# Shaping a minibinder against a PemK/MazF family toxin

The starting design is a helical, 94-residue minibinder set against a type II toxin-antitoxin system PemK/MazF family toxin from a Euryarchaeota archaeon. All structures and outcomes here are computed predictions, untested by experiment.

Target sequence: MPLRPGSLITIPFPFTDLTAVKRRPALILIVQGEDLVVCGVTSKVSRRRDAVPLDHRGMAEGRLPAQSEVRPLKLFTIHRALIHTRVGRVSDNTFRRVVALLISSLRRGQGSGRSN

Starting binder: SEEYLSEEDKKLFSKAAEFDLDVFKRYYEKYKDKKNEKESEEYIRLMFRNAKKFYELFKSAGSDITLEDYLKIQFEDFEDDPLFSKIFKEVLNS

The predicted pose of the binder on its target:
């Protein structure tokens, strides 16, 4: 299955002590040739204002091992060759919420929620 | 399907989307087998450099987010690491 915006993947990422690398879930936002812009996904649910809840109902394809949240502001770039696992795809509703939160954060504190 | 990111927004992210695969591979190989503190410091500085690309994107788009606040969001999982905290302070003071 091709990688596209809304795909949920795992990528290598260092531990907090920087002595090892673990697989971390991430959500693809943009595909730019071989490069991917992704945001973090975590099972350490905090209910932050800058987070979008993600459970099995938010998955259109694939299975989520634990209830999680998407962190749209935790942005990374990664080369697609470094993808470890393709977990699935989030629902259109979940993806819309992620993008809306990201875009509102790009705007200067207005909180209007307008796309474009 | 509905487009959620404008073409202008996609172009902004495209400028930040480059990934330095060779640099990442070099540090990944060093850190997967537990390396010394100096090499860890180099990797942390690379992580901060990449995070600053996205911060600069936010600022160019008009966001009022500060560098400190963005880096705290980006690296929330590392806040208790003493080496990470040291370099975080250095980046903010530079």
């Amino acid at each position: 299955m091709p990688l596209r915006p809304g795909s949920l993947i795992t990528i290598p990422f260092p531990f907090t002590d920087l002595t090892a690398v673990k697989r971390r879930p991430a959500l693809i936002l943009i595909v730019q040739g071989e490069d991917l812009v992704v945001c973090g996904v975590t099972s350490k649910v905090s209910r932050r204002r800058d987070a979008v809840p993600l459970d099995h109902r938010g998955m259109a394809e694939g299975r989520l091992p634990a209830q999680s949240e998407v962190r749209p502001l935790k942005l990374f770039t990664i080369h697609r060759a470094l993808i470890h696992t393709r977990v699935g795809r989030v629902s259109d509703n979940t993806f819309r919420r992620v993008v809306a939160l990201l875009i509102s954060s790009l705007r200067r504190g207005q909180g209007s929620g307008r796309s474009n | 399907s509905e487009e959620y990111l404008s073409e202008e927004d996609k172009k902004l992210f495209s400028k930040a989307a480059e990934f330095d695969l060779d640099v990442f591979k070099r540090y990944y190989e060093k850190y997967k087998d537990k390396k010394n503190e100096k090499e860890s410091e180099e990797y942390i500085r690379l992580m901060f450099r990449n995070a600053k690309k996205f911060y600069e994107l936010f600022k160019s788009a008009g966001s009022d987010i500060t560098l400190e606040d963005y880096l705290k969001i980006q690296f929330e999982d590392f806040e208790d690491d003493p080496l990470f905290s040291k370099i975080f302070k250095e980046v903010l003071n530079s």

The binder's N-terminal region lies against the target helix bearing V99 and L106, and its third helix crosses target L75 to T77. A later binder loop reaches target R48, R71, K74 and F13 to L18. Mutations always refer to the binder.

## A17H/Y31S

A17 grazes target Q32, D35, V37 and T77, while Y31 has no steady contact. The mutations are predicted to weaken binding. No reliable pose emerges, so the cause is unclear.

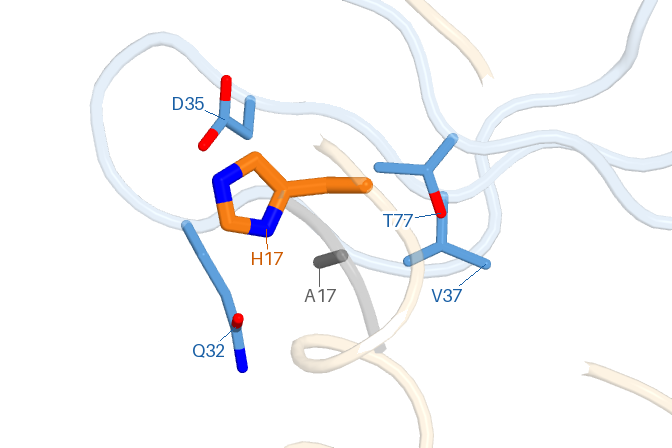
A17H near target Q32, D35, V37 and T77, with the old side chain gray, the new orange and target residues blue. Throughout, dashed lines are the polar contacts of just the one model drawn; some don't hold up in repeat predictions, and the text doesn't count them.

## A17S/Y28I/D81K

Besides A17, this changes Y28, which rests on target V21, and D81, which grazes target T16. The modelled grip is about as tight as before, so the starting design stays. S17 brushes target T77, while I28 and K81 pack where their predecessors touched.

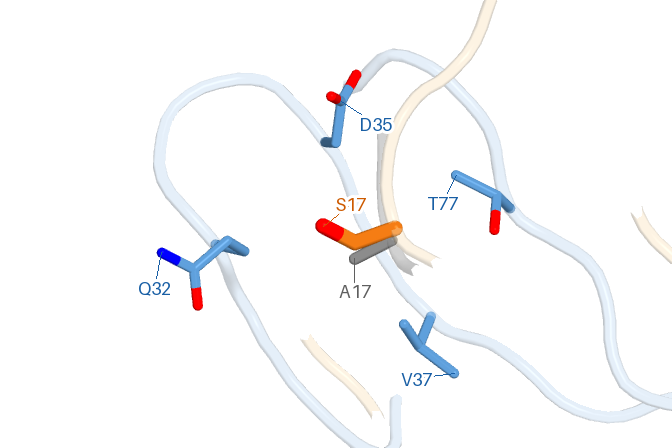
A17S near target Q32, D35, V37 and T77.

## A61Q/G62D/D81Y

A61 packs against target L106, G62 grazes target L106 and R108, and D81 lies by target T16. The starting design is expected to remain by far the better binder. Without a dependable pose, no single mutation can be blamed.

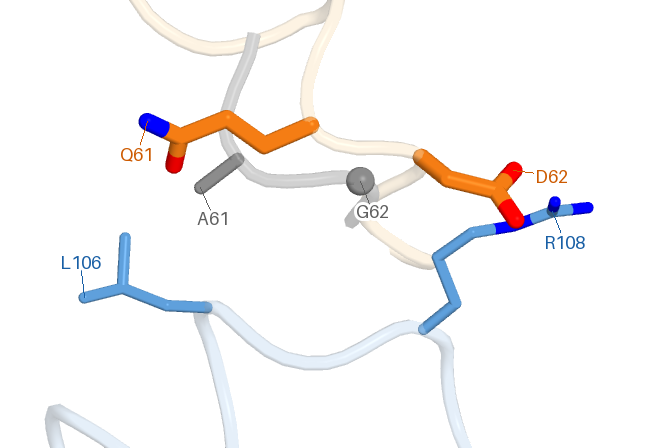
A61Q/G62D overlaid on the earlier pose, near target L106 and R108.

## E56R/A61Q/F78E

E56 has no steady contact, A61 meets target L106, and F78 covers target F13, F15, T16 and L18. Predicted binding is stronger, making this the best design so far. Q61 keeps target L106, while E78 keeps target F13 and forms a salt bridge with target R24. That charge pairing may help, although no mutation is isolated.

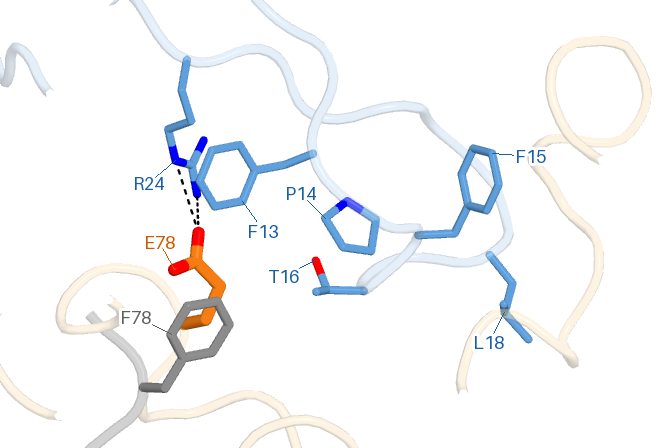
F78E beside target F13, F15, T16, L18 and R24.

## L5G/A17M/N50Y

L5 rests on target I30, V99 and I103. A17 now touches target T77, to which N50 hydrogen bonds. The predicted grip is far looser, with no reliable pose. Glycine probably leaves the hydrophobic patch uncovered, and the larger side chains may crowd target T77.

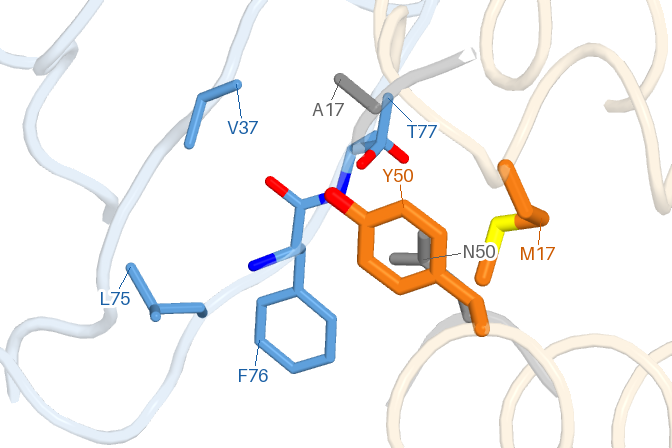
N50Y/A17M overlaid on the earlier pose, near target V37, F76 and T77.

## L21N/F54V/F58Y

L21 touches target D35, T77 and I78; F54 covers target V37, L75 and F76; F58 meets target L73, L75, S105 and L106. The best design so far keeps a large predicted lead. V54 loses steady contact, Y58 retains only target L106, and N50's hydrogen bonds disappear. Valine is probably too short to replace the ring.

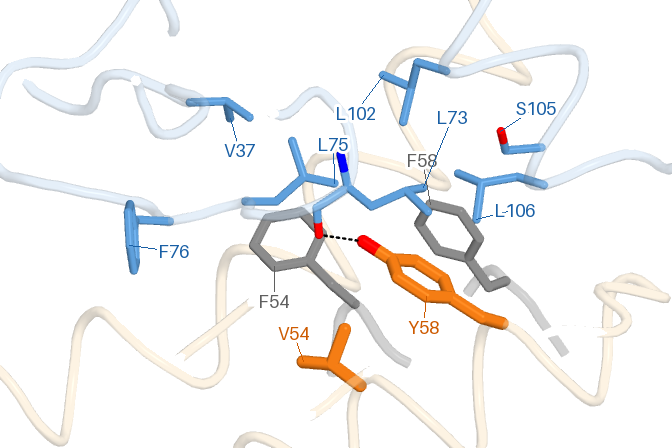
F58Y/F54V among target V37, L73, L75, F76 and L106.

## K38W/M47Y/I73E

K38 has no steady contact, M47 packs against target F13 and P14, and I73 against target L73. Binding is predicted to weaken. W38 and Y47 add contacts around target P12, and E73 pairs with target R48. However, E73 also nears the like-charged target D50, and S63 loses its backbone bond to target L106, possibly outweighing those gains.

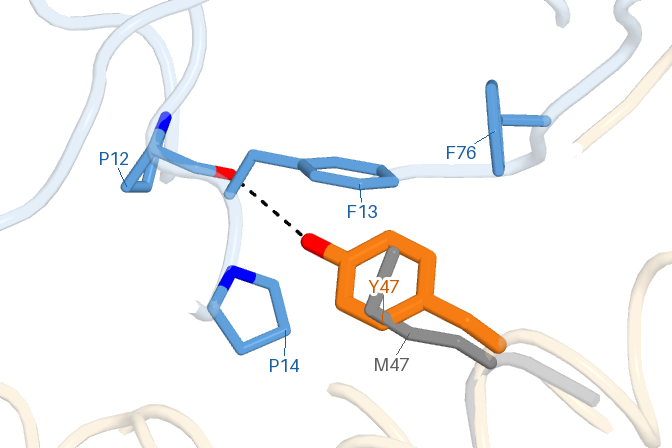
M47Y beside target P12, F13, P14 and F76.

## I44M/L57N/Q74D

I44 now lacks steady contact, L57 touches target L106, and Q74 lies on target K74 and F76 while bonding to the target L75 backbone. The modelled grip is much looser, and the pose uncertain. Asparagine and aspartate may suit these largely nonpolar neighbors poorly.

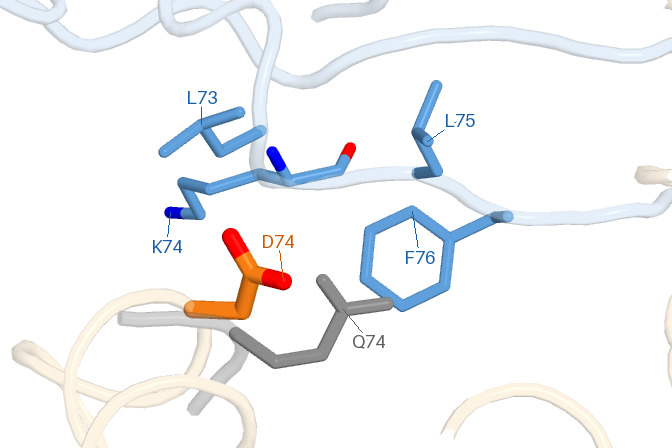
Q74D overlaid on the earlier pose, near target K74, L75 and F76.

## E76Q/E78F

E76 forms salt bridges with target R48, R71 and K74, and E78 with target R24. The best design so far is expected to bind far better than this variant, which has no trustworthy pose. Removing both negative charges probably leaves the basic surface without enough partners.

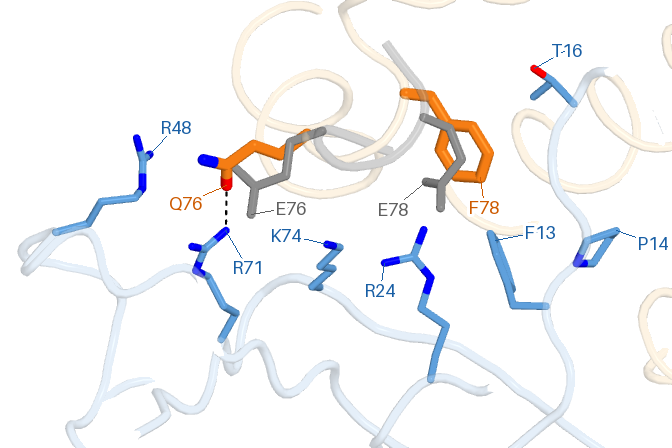
E78F/E76Q near target F13, R24, R48, R71 and K74.

## L5F/Q74V

L5 sits on target I30, V99 and I103, and Q74 along target K74 to F76. Predicted binding strengthens, and both mutations carry forward. F5 additionally reaches target L29 and L102, plausibly filling the hydrophobic patch better. V74 keeps only target F76, so glutamine's hydrogen bond appears dispensable.

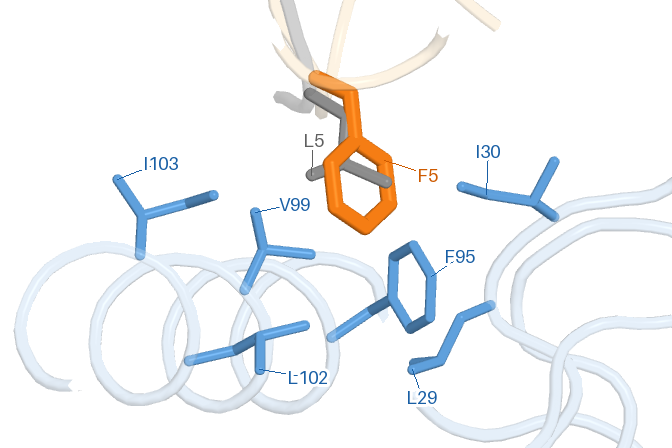
L5F among target L29, I30, V99, L102 and I103.

## Y4N/F5R/E76Y

Y4 touches target D92, F95 and R96, F5 occupies the hydrophobic patch, and E76 faces the basic cluster. The computed grip is far looser, with no reliable pose. The likely trouble is charge placed on a nonpolar surface and removed where it had partners.

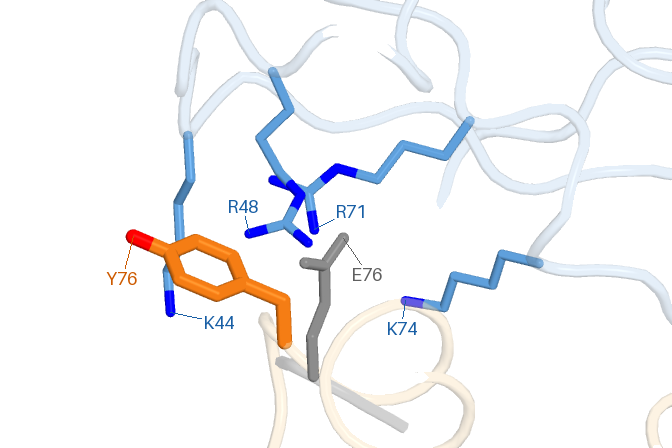
E76Y near target K44, R48, R71 and K74.

## N36Q/F54Y/D77E

N36 has no steady contact, F54 covers target V37, L75 and F76, and D77 pairs with target R24, K44 and K74. The variant roughly matches the best design so far in predicted binding and is not adopted. Y54 keeps its packing and bonds to target T77; E77 still pairs with target R24 and K74. Preserving ring and charge may explain the tolerance.

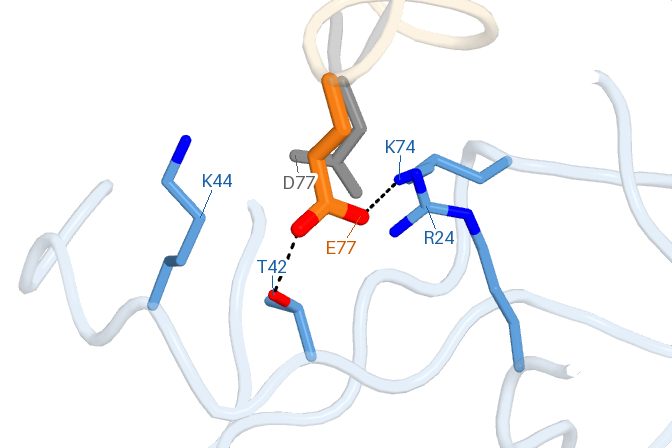
D77E among target R24, T42, K44 and K74.

## E29D/Y70V/E76T

E29 lacks steady contact, Y70 bonds to the target L73 backbone, and E76 holds its salt bridges. Predicted binding is much weaker. V70 loses contact and T76 merely grazes target R71, so the lost polar interactions are a likely cause.

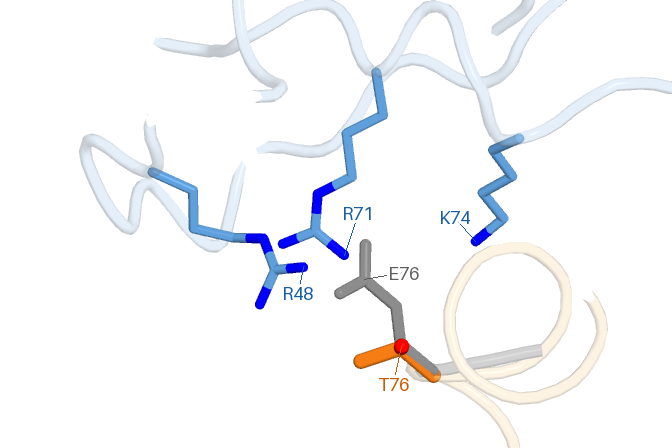
E76T near target R48, R71 and K74.

## K25W/I73M/D81T

K25 grazes target A81 and L82, I73 touches target L73, and D81 rests on target T16. The modelled grip loosens greatly. W25 spreads across target P12, P14, V21 and L82, M73 adds target R48, and T81 loses contact. Binder M47 and E78 lose packing on target P14 and F13 respectively, suggesting that tryptophan may unsettle this region.

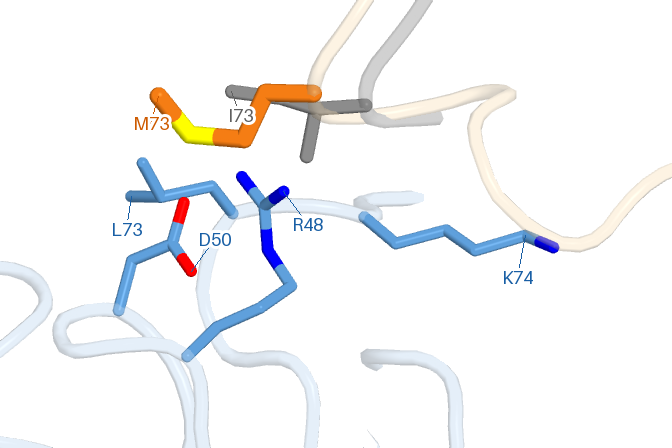
I73M near target R48, D50, L73 and K74.

## F58Y/E78D

F58 meets target L73, L75, S105 and L106, while E78 touches target F13 and R24. The best design so far remains the better predicted binder. D78 keeps the salt bridge but trades target F13 for P14. Y58 bonds to target S105 yet again loses target L73 and L75, suggesting that its hydroxyl suits this site poorly.

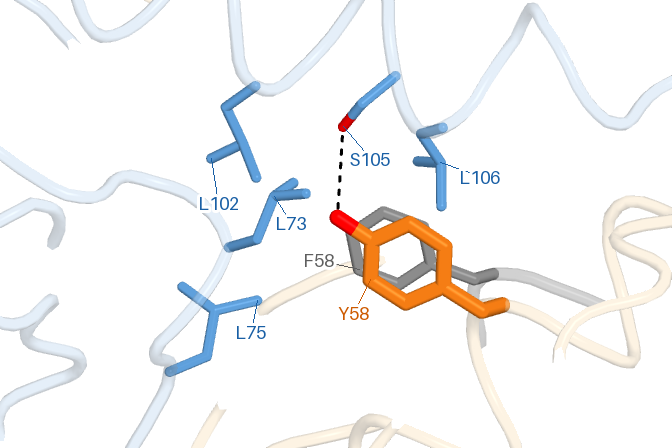
F58Y among target L73, L75, S105 and L106.

## N50G/I73Y/E76S

N50 bonds to target T77, I73 touches target L73, and E76 pairs with the basic cluster. Binding is predicted to weaken. Y73 makes broad contacts, including target R48, D50 and R71, but these apparently cannot offset G50's lost hydrogen bonds and S76's lost salt bridges.

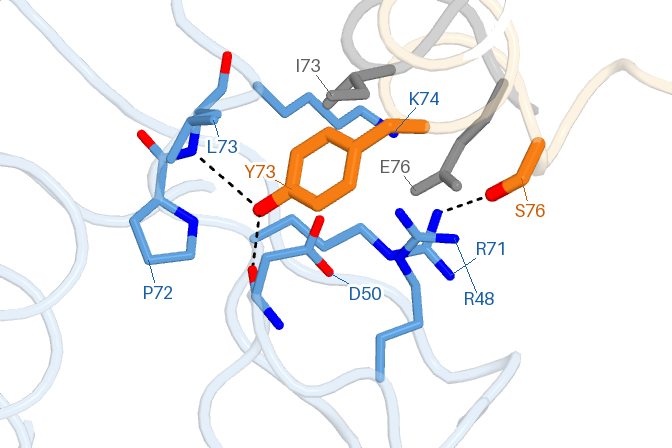
I73Y/E76S near target R48, D50, R71, L73 and K74.

## I73Y/D77Q/P82N

I73 rests on target L73, D77 pairs with target R24, K44 and K74, and P82 has no steady contact. The predicted grip is looser. Y73 spreads out as before, Q77 hydrogen bonds to target T42 and K74, and E76 loses target R48. Neutral bonds may be poor substitutes for charge pairing here.

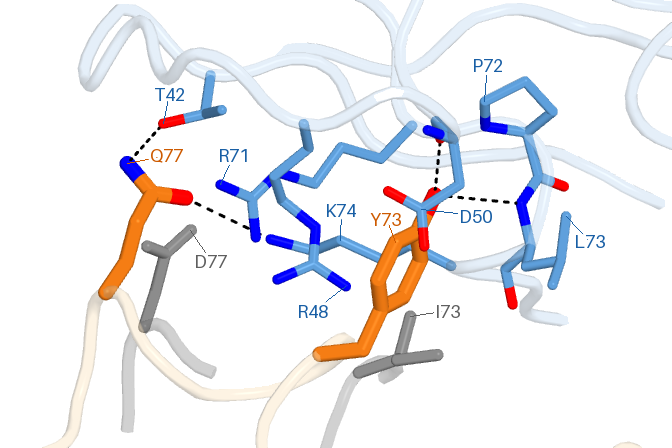
I73Y/D77Q near target T42, R48, D50, R71 and K74.

## L21A/Y31W/V91T

L21 touches target D35, T77 and I78. Y31 lies on target P14 and V21 and bonds to the target F15 backbone, while V91 lacks steady contact. The variant is predicted to outperform the best design so far and replaces it. W31 keeps the packing without the bond, A21 meets target D35 and H79, and binder D20 and F24 gain target T77. Alanine may let the second helix settle differently, though its contribution is not isolated.

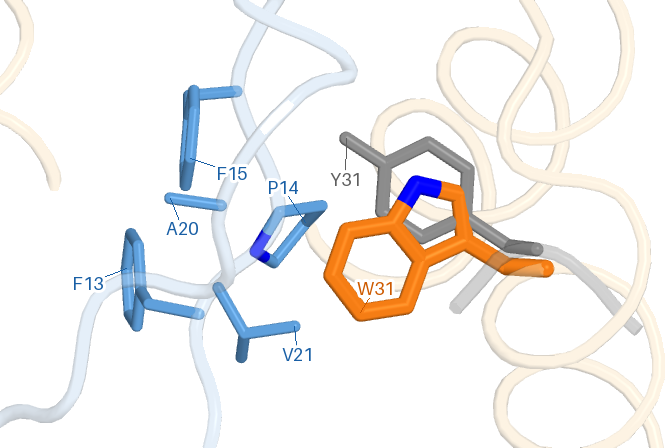
Y31W beside target P14, F15 and V21.

## A21L/M47D/V74I

A21 touches target D35 and H79, M47 covers target F13, P14 and F76, and V74 meets target F76. Predicted binding is weaker. I74 adds target K74, but D47 loses both aromatic partners, and with leucine restored, D20 and F24 leave target T77. Either loss could contribute.

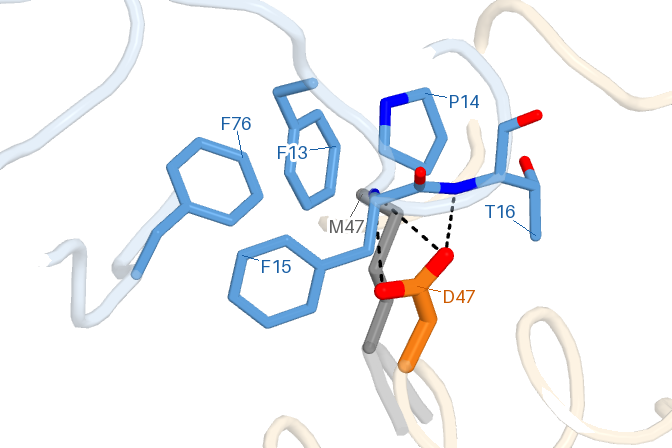
M47D near target F13, P14, F15 and F76.

## The resulting design

The best design overall carries L5F/L21A/Y31W/E56R/A61Q/Q74V/F78E/V91T. It is predicted to bind far better than the start, with a confidently modelled interface.

Final binder: SEEYFSEEDKKLFSKAAEFDADVFKRYYEKWKDKKNEKESEEYIRLMFRNAKKFYRLFKSQGSDITLEDYLKIVFEDEEDDPLFSKIFKETLNS

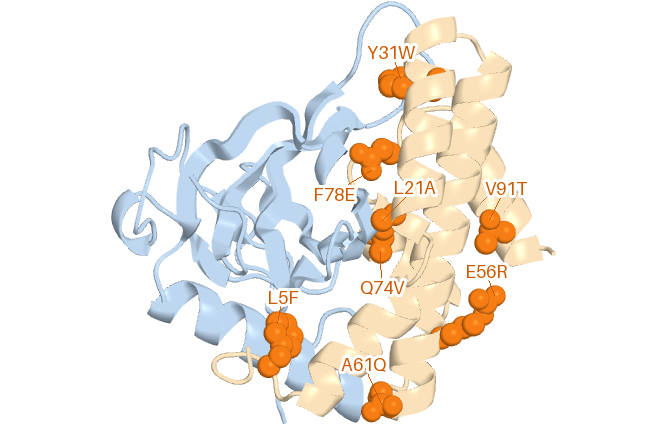
The final complex, with the target pale blue, the binder pale orange and mutated side chains as orange spheres.

## What this target wants

The predictions favor hydrophobic cover at several sites. Binder F5 and F13 cover the patch around target I30 and L102, an aromatic ring at 54 lies over target V37, L75 and F76, and F58 spans target L73, L75 and L106. Binder M47 and W31 cover the region around target P14. Among polar contacts, the favored designs keep N50 bonded to target T77 and Y70 to the target L73 backbone.

They also favor acidic side chains at binder positions 76 to 78, facing target R24, R48, R71 and K74. Every design that replaces E76 fares worse, although always alongside other mutations.

The predictions argue against glycine or charge at binder position 5, a small side chain at 54, tyrosine at 58 and neutralizing the acidic loop. Extra contacts alone are a poor guide: designs with tryptophan at 25 or 38, or tyrosine at 73, touch new parts of the target yet are expected to bind less well.